Mutating a minibinder against a bacterial DUF6924 domain-containing protein

The binder covers a mixed polar and hydrophobic surface on its target, a bacterial DUF6924 domain-containing protein. This surface comprises a helix near the C-terminus, the N-terminal helix and neighbouring loops that carry phenylalanines and histidines. The binder itself is a helical protein of 73 residues.

Target sequence: MDSQTEQNPWVIRSDFSDTAKWEHICKLISAPQGEDEFFAHVQYVNDSKYQGHSPQDLVLSLPDTYRHEFCFVVDQECVQKQEHPLLVIGFYPSDDESFGRLPRDTPPSDILTFRALPSQIQGIENNLSIANMDYEDFSDSVDGDGIFRGFS

Starting binder sequence: STERLEWLLAHAVEILAVQDPGQKGLIDEVRAILESGEVDAPENQEIIEEFISKMPEDSRARKFLQSALDEVR

A model of the two together, with the target as the first chain:
């Protein structure tokens, strides 16, 4: 793993019931998207300490070296549902006084979630990682079932 | 320093391809620079600067890219 990969946001395994499904979902996320074959720049975190964590518990357990305000989770719902919708956790500061805070200092009120298809992780990651779009641009565009399947 | 510029450019080519597909030629030039790893060569920095100018003027992404390029120079 090179130093550029260490800059990447995380895809975190939190359901350990089915390794083959985890590996399949990771392949779906990593698949090149579109005719230009763009891809998500993510690290896959397969560490049992994250098993069964709620979004709050997961954010609070992120290392102090984690510098993004979002992450992706392959949890039980993601594994069990046919479309494999990932949990997208956002924990952006709600005010300027919280700028630069560590993940473990995140108040519950700043933790937001929505679901997204594996094929959509590329676009979400690319835009959020360099602040080209805001978290709300995606969360406000989910379908009626709470899953982001692309912009219409 | 060059690693940050490369990381930002890798993201930005995908963004510009969606936002302004008419810039395919410039996007392809930046992708070639990324594959070569020669982001600090002067002629490549001119191409990168032109690419940055195509990003939305008020975007944070453009500001991050410009700052990263300045650090390489």
């Amino acid at each position: 793993m090179d130093s550029q990969t260490e800059q990447n946001p995380w895809v975190i395994r939190s359901d350990f019931s089915d390794t083959a499904k985890w590996e399949h979902i990771c392949k779906l996320i990593s698949a090149p998207q579109g005719e230009d074959e763009f891809f998500a720049h993510v690290q896959y975190v397969n560490d049992s300490k994250y098993q069964g964590h709620s979004p709050q518990d997961l954010v609070l357990s992120l290392p102090d070296t984690y510098r993004h305000e979002f992450c992706f989770v392959v949890d039980q719902e993601c594994v069990q549902k046919q479309e494999h919708p990932l949990l997208v956790i956002g924990f952006y500061p709600s005010d300027d006084e919280s700028f630069g805070r560590l993940p473990r200092d995140t108040p519950p009120s700043d933790i937001l979630t929505f679901r997204a298809l594996p094929s959509q992780i590329q676009g979400i990651e690319n835009n959020l990682s360099i602040a080209n779009m805001d978290y709300e641009d995606f969360s406000d565009s989910v379908d009626g079932d709470g899953i982001f399947r692309g912009f219409s | 320093s060059t690693e940050r510029l490369e990381w930002l450019l890798a993201h930005a080519v995908e963004i510009l391809a969606v936002q302004d597909p008419g810039q395919k030629g410039l996007i392809d030039e930046v992708r070639a620079i990324l594959e070569s790893g020669e982001v600090d060569a002067p002629e490549n920095q001119e191409i990168i600067e032109e690419f940055i100018s195509k990003m939305p003027e008020d975007s944070r992404a453009r500001k991050f890219l410009q700052s990263a390029l300045d650090e390489v120079r």

All structures and binding effects described here are computed, not measured. Each mutant is made from the best design so far and compared with it.

1. Binder Ala12 to Val. Predicted affinity is much lower. The alanine, in helix 1, only grazes target Ile130, and the valine mutant cannot be placed reliably on the target. A branched side chain may not fit here, though so slight a contact does not establish the cause.

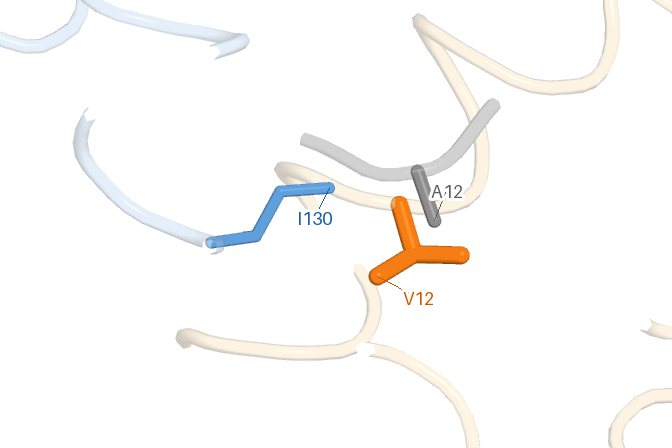
Binder Ala12 to Val beside target Ile130, with the old side chain gray, the new one orange and target residues blue. These views use one predicted model apiece and draw its polar contacts as dashes; the text goes by what most predictions agree on, which may be fewer bonds.

2. Binder Trp7 to Glu. Predicted binding is sharply reduced. The tryptophan, also in helix 1, lies against target Gln7, His68 and Ser129 and hydrogen-bonds to Asn8. Glutamate yields no dependable complex, probably because it replaces neither the broad ring nor its hydrogen-bond donor.

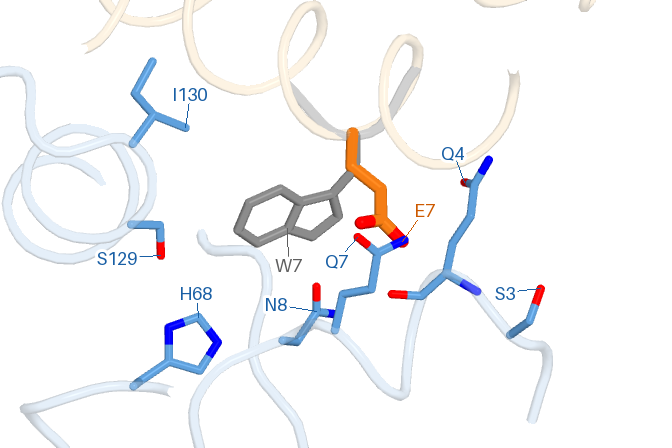
Binder Trp7 to Glu, overlaid on the earlier pose, with target Gln7, Asn8, His68 and Ser129.

3. Binder His11 to Leu. This mutant is far inferior by the score. Histidine sits among target His41, Asn126 and Ile130 and hydrogen-bonds to Glu125. Leucine cannot form that bond, which may be why the binder's position becomes uncertain.

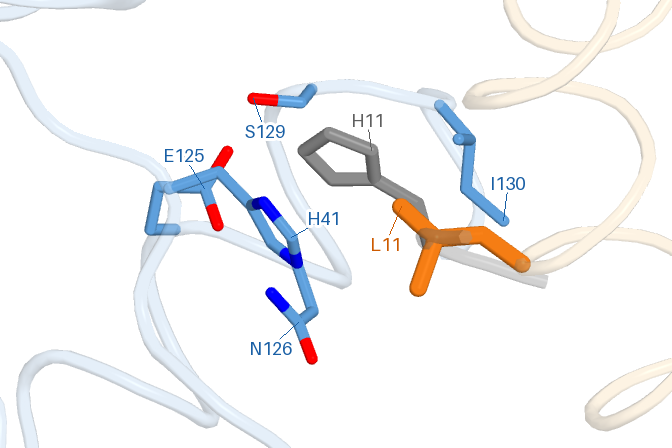
Binder His11 to Leu among target His41, Glu125, Asn126 and Ile130.

4. Binder Phe64 to Leu. Predicted binding is essentially unchanged. Either side chain reaches from helix 4 to target Ile130. Binder Glu14 trades packing against target Asn126 for a hydrogen bond to target His41, and binder Lys24 and Arg31 release target Asp36. The ring appears dispensable, but without a gain the starting design stays.

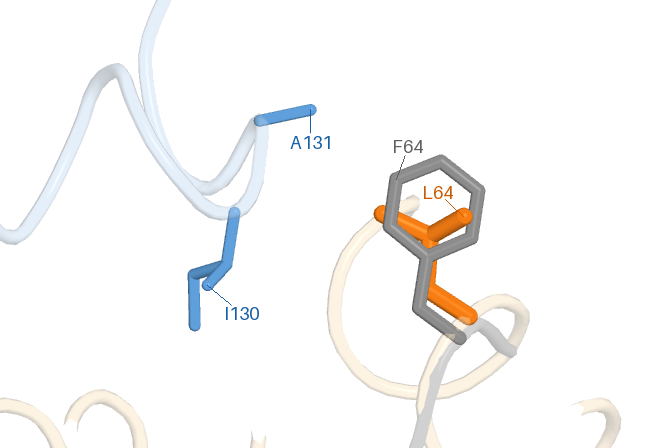
Binder Phe64 to Leu near target Ile130 and Ala131.

5. Binder Glu14 to Lys and Ile15 to Gln. Together they give much lower predicted affinity. The glutamate rests on target Phe38 and hydrogen-bonds to Gln122, Asn126 and the Phe39 backbone, while the isoleucine covers target Asn127, Ile130 and Asn132. No reliable binding mode emerges for the mutant. The charge reversal, the lost hydrophobic surface or both could be responsible.

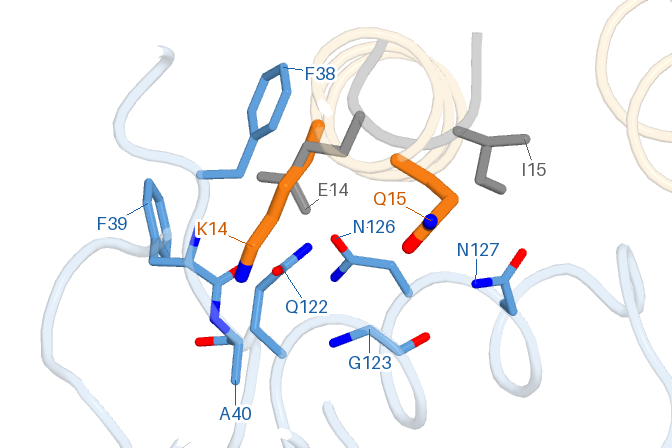
Binder Glu14 to Lys and Ile15 to Gln, overlaid on the earlier pose, with target Phe38, Phe39, Asn126 and Asn127.

6. Binder Ala10 to Met and Ile15 to Leu. The pair is about level by the score and is not kept. Methionine makes fuller contact with target His41, and leucine retains the isoleucine's partners while adding target Asn126. Helix 2 of the binder loses its links to target Asp36, perhaps offsetting the extra packing.

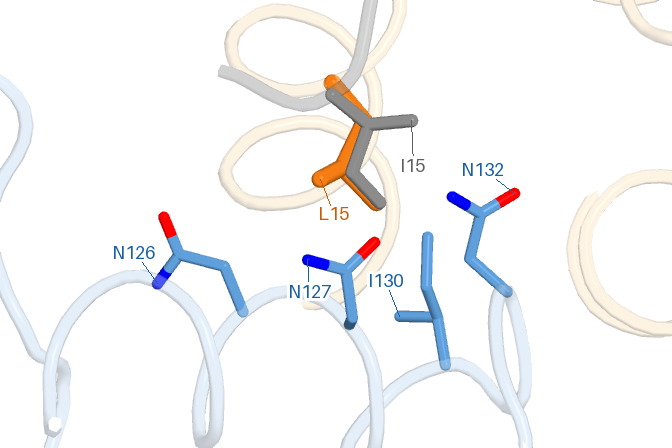
Binder Ile15 to Leu with target Asn126, Asn127, Ile130 and Asn132.

7. Binder Ala12 to Ile and Arg60 to Trp. Predicted binding is greatly reduced. The arginine, in helix 4, touches target Ala131 and forms a salt bridge with Asp134. Tryptophan cannot pair with that charge, and the mutant has no trustworthy placement. Since valine at binder position 12 is already costly, the isoleucine alone might account for this.

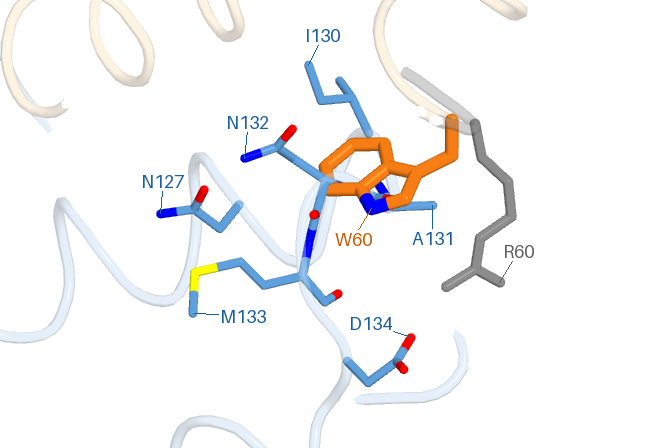
Binder Arg60 to Trp, overlaid on the earlier pose, with target Ile130, Ala131 and Asp134.

8. Binder Glu14 to Gln. Predicted affinity is much higher, making this the best design so far. Glutamine keeps the packing against target Phe38 and Asn126 and the hydrogen bond to the Phe39 backbone. The bonds to target Gln122 and Asn126 disappear, as does binder Lys24's salt bridge, so the contacts do not readily explain the gain. Plausibly, a neutral amide is easier to bury than a carboxylate against this acidic target.

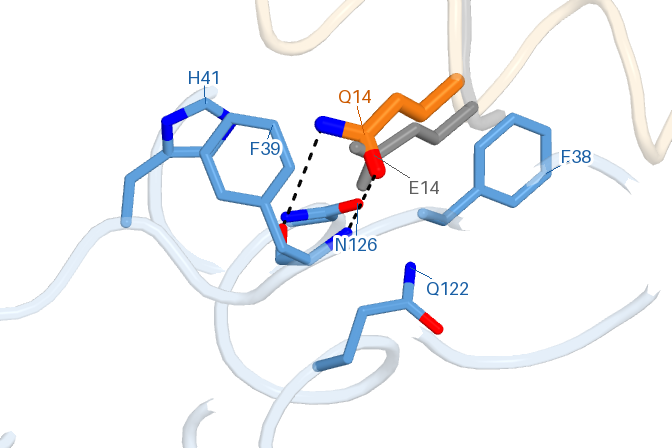
Binder Glu14 to Gln with target Phe38, Phe39, Gln122 and Asn126.

9. Binder His11 to Lys. The result is far inferior by the score to the Gln14 design. Lysine forms a salt bridge with target Glu125 and still meets Asn126, Ser129 and Ile130, but loses His41. Binder Glu3 and Glu6 also lose hydrogen bonds to the target's N-terminal helix. With leucine disfavoured too, the site seems to suit a compact polar ring.

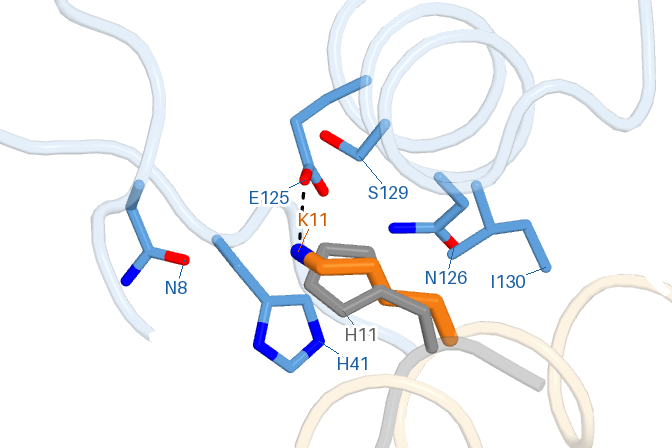
Binder His11 to Lys among target His41, Glu125, Asn126 and Ser129.

10. Binder Glu6 to Gln and Trp7 to Tyr. Predicted binding is reduced. Glutamine drops the glutamate's hydrogen bond to target Gln4. Tyrosine touches target Glu6 and bonds to the Gln7 backbone, but gives up the tryptophan's contacts with target Gln4, Asn8, His68 and Ser129. New salt bridges to target Asp36 apparently do not compensate, and neither mutation can be singled out.

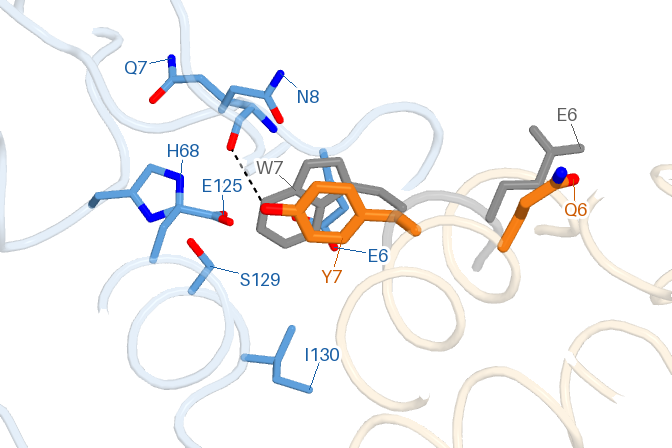
Binder Trp7 to Tyr and Glu6 to Gln with target Glu6, Gln7, Asn8 and His68.

11. Binder Ile15 to His. This mutation leaves predicted affinity far lower. Isoleucine nestles against target Asn126, Asn127, Ile130 and Asn132, whereas the histidine mutant finds no well-defined position. Despite its asparagines, this patch seems to prefer an aliphatic partner to a polar ring.

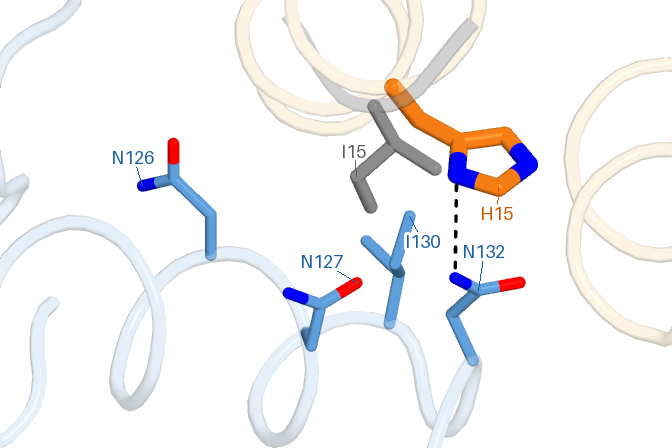
Binder Ile15 to His facing target Asn126, Asn127, Ile130 and Asn132.

12. Binder Trp7 to His. Predicted binding is strongly reduced. Histidine contacts only target Glu6, abandoning the tryptophan's partners, and binder Glu3 and Glu6 lose their hydrogen bonds to the target. A smaller ring probably cannot span the gap from the target's N-terminal helix to its His68 and Ser129.

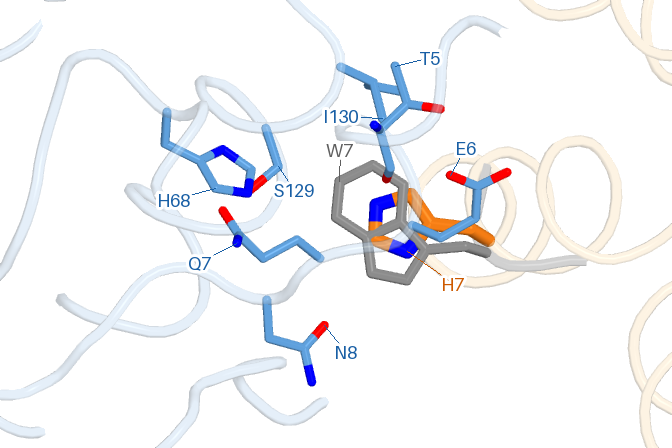
Binder Trp7 to His with target Glu6, Asn8, His68 and Ser129.

13. Binder Phe64 to Val. The mutant is superior by the score, and Val64 is carried forward with Gln14. Valine only brushes target Ile130, where phenylalanine makes firmer contact, while binder Glu3 and Trp7 gain backbone hydrogen bonds to target Gln4. Being shorter than both phenylalanine and leucine, valine may let helix 1 settle more favourably.

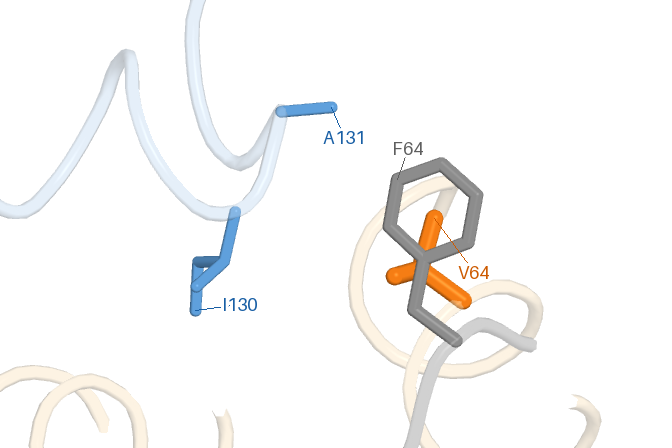
Binder Phe64 to Val near target Ile130 and Ala131.

14. Binder Ile15 to Val and Met55 to Phe. Predicted binding is improved, so both mutations join the best design so far. Valine holds on to target Asn126, Ile130 and Asn132 but no longer reaches Asn127. In a binder loop, phenylalanine skims target Ile130 and Asn132, where methionine skims only the latter. These small differences neither explain the gain nor show which mutation supplies it.

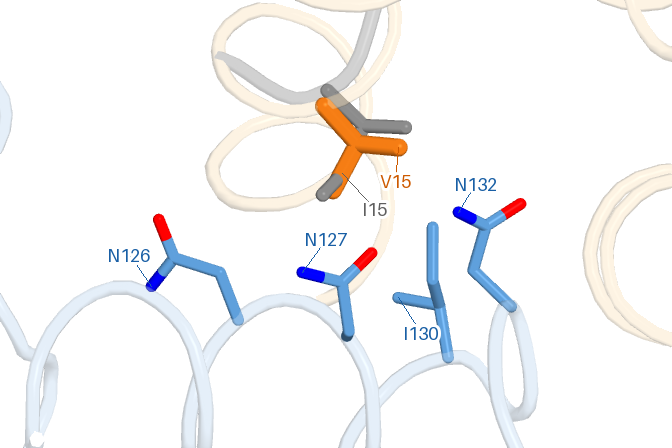
Binder Ile15 to Val with target Asn126, Asn127, Ile130 and Asn132.

15. Binder Arg31 to Phe. Predicted affinity is about the same, and arginine stays. Both side chains make only glancing contact with target Phe38, suggesting that this helix 2 position is peripheral in the current design.

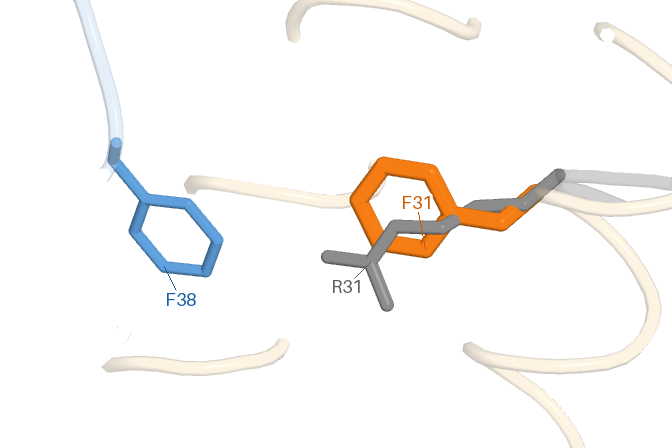
Binder Arg31 to Phe beside target Phe38.

16. Binder Ala61 to Ile. By the score, this mutant is far inferior. Alanine fits against target Ile130 and Asn132, while isoleucine keeps only Ile130. The binder shifts, and its Gln14 loses the hydrogen bond to the target Phe39 backbone. The added bulk probably acts as a wedge under helix 4.

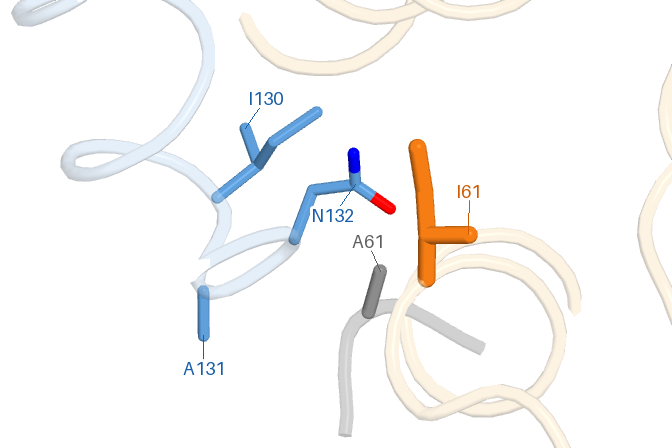
Binder Ala61 to Ile with target Ile130, Ala131 and Asn132.

17. Binder Glu6 to Gln and Gln14 to Leu. Predicted affinity is much lower. Leucine lies against target Phe38 and Asn126 but cannot make the glutamine's hydrogen bonds to Asn126 and the Phe39 backbone. Binder position 6 loses a faint contact with target Gln4, and binder Trp7 leaves target Gln4 and Gln7 for target Glu6. The missing amide at binder position 14 is a plausible cause, although neither mutation is tested alone.

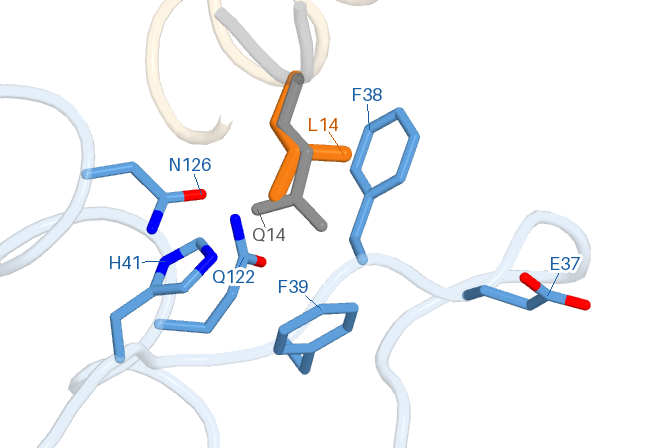
Binder Gln14 to Leu with target Phe38, Phe39, His41 and Asn126.

The best design overall is mutant 14, which carries Glu14 to Gln, Ile15 to Val, Met55 to Phe and Phe64 to Val. Its predicted affinity is much higher than the starting design's, and its interface is modelled with confidence.

Final binder sequence: STERLEWLLAHAVQVLAVQDPGQKGLIDEVRAILESGEVDAPENQEIIEEFISKFPEDSRARKVLQSALDEVR

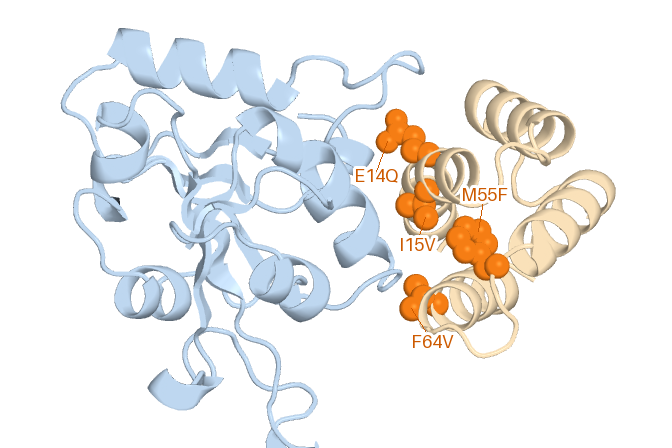
The final complex, with the target pale blue, the binder pale orange and side chains that differ from the start as orange spheres.

The predictions favour a binder whose first helix carries most of the interface. They favour tryptophan at position 7 to bridge target Gln7, Asn8, His68 and Ser129, and histidine at 11 to meet target His41 and Glu125. Binder position 14 does best with a neutral amide that bonds to the target Phe39 backbone, and position 15 with an aliphatic side chain against target Ile130.

In helix 4, the preference is for small side chains, alanine at 61 and valine at 64. Binder Arg60 pairs with target Asp134, though its contribution is never isolated. Binder Glu3, Leu8, Ala17, Val18 and Gln19 add modelled contacts whose importance is untested.

For the binder, the predictions argue against enlarging Ala12 or Ala61, shrinking Trp7, replacing the His11 ring with leucine or lysine, keeping a negative charge at 14, or putting a polar side chain at 15.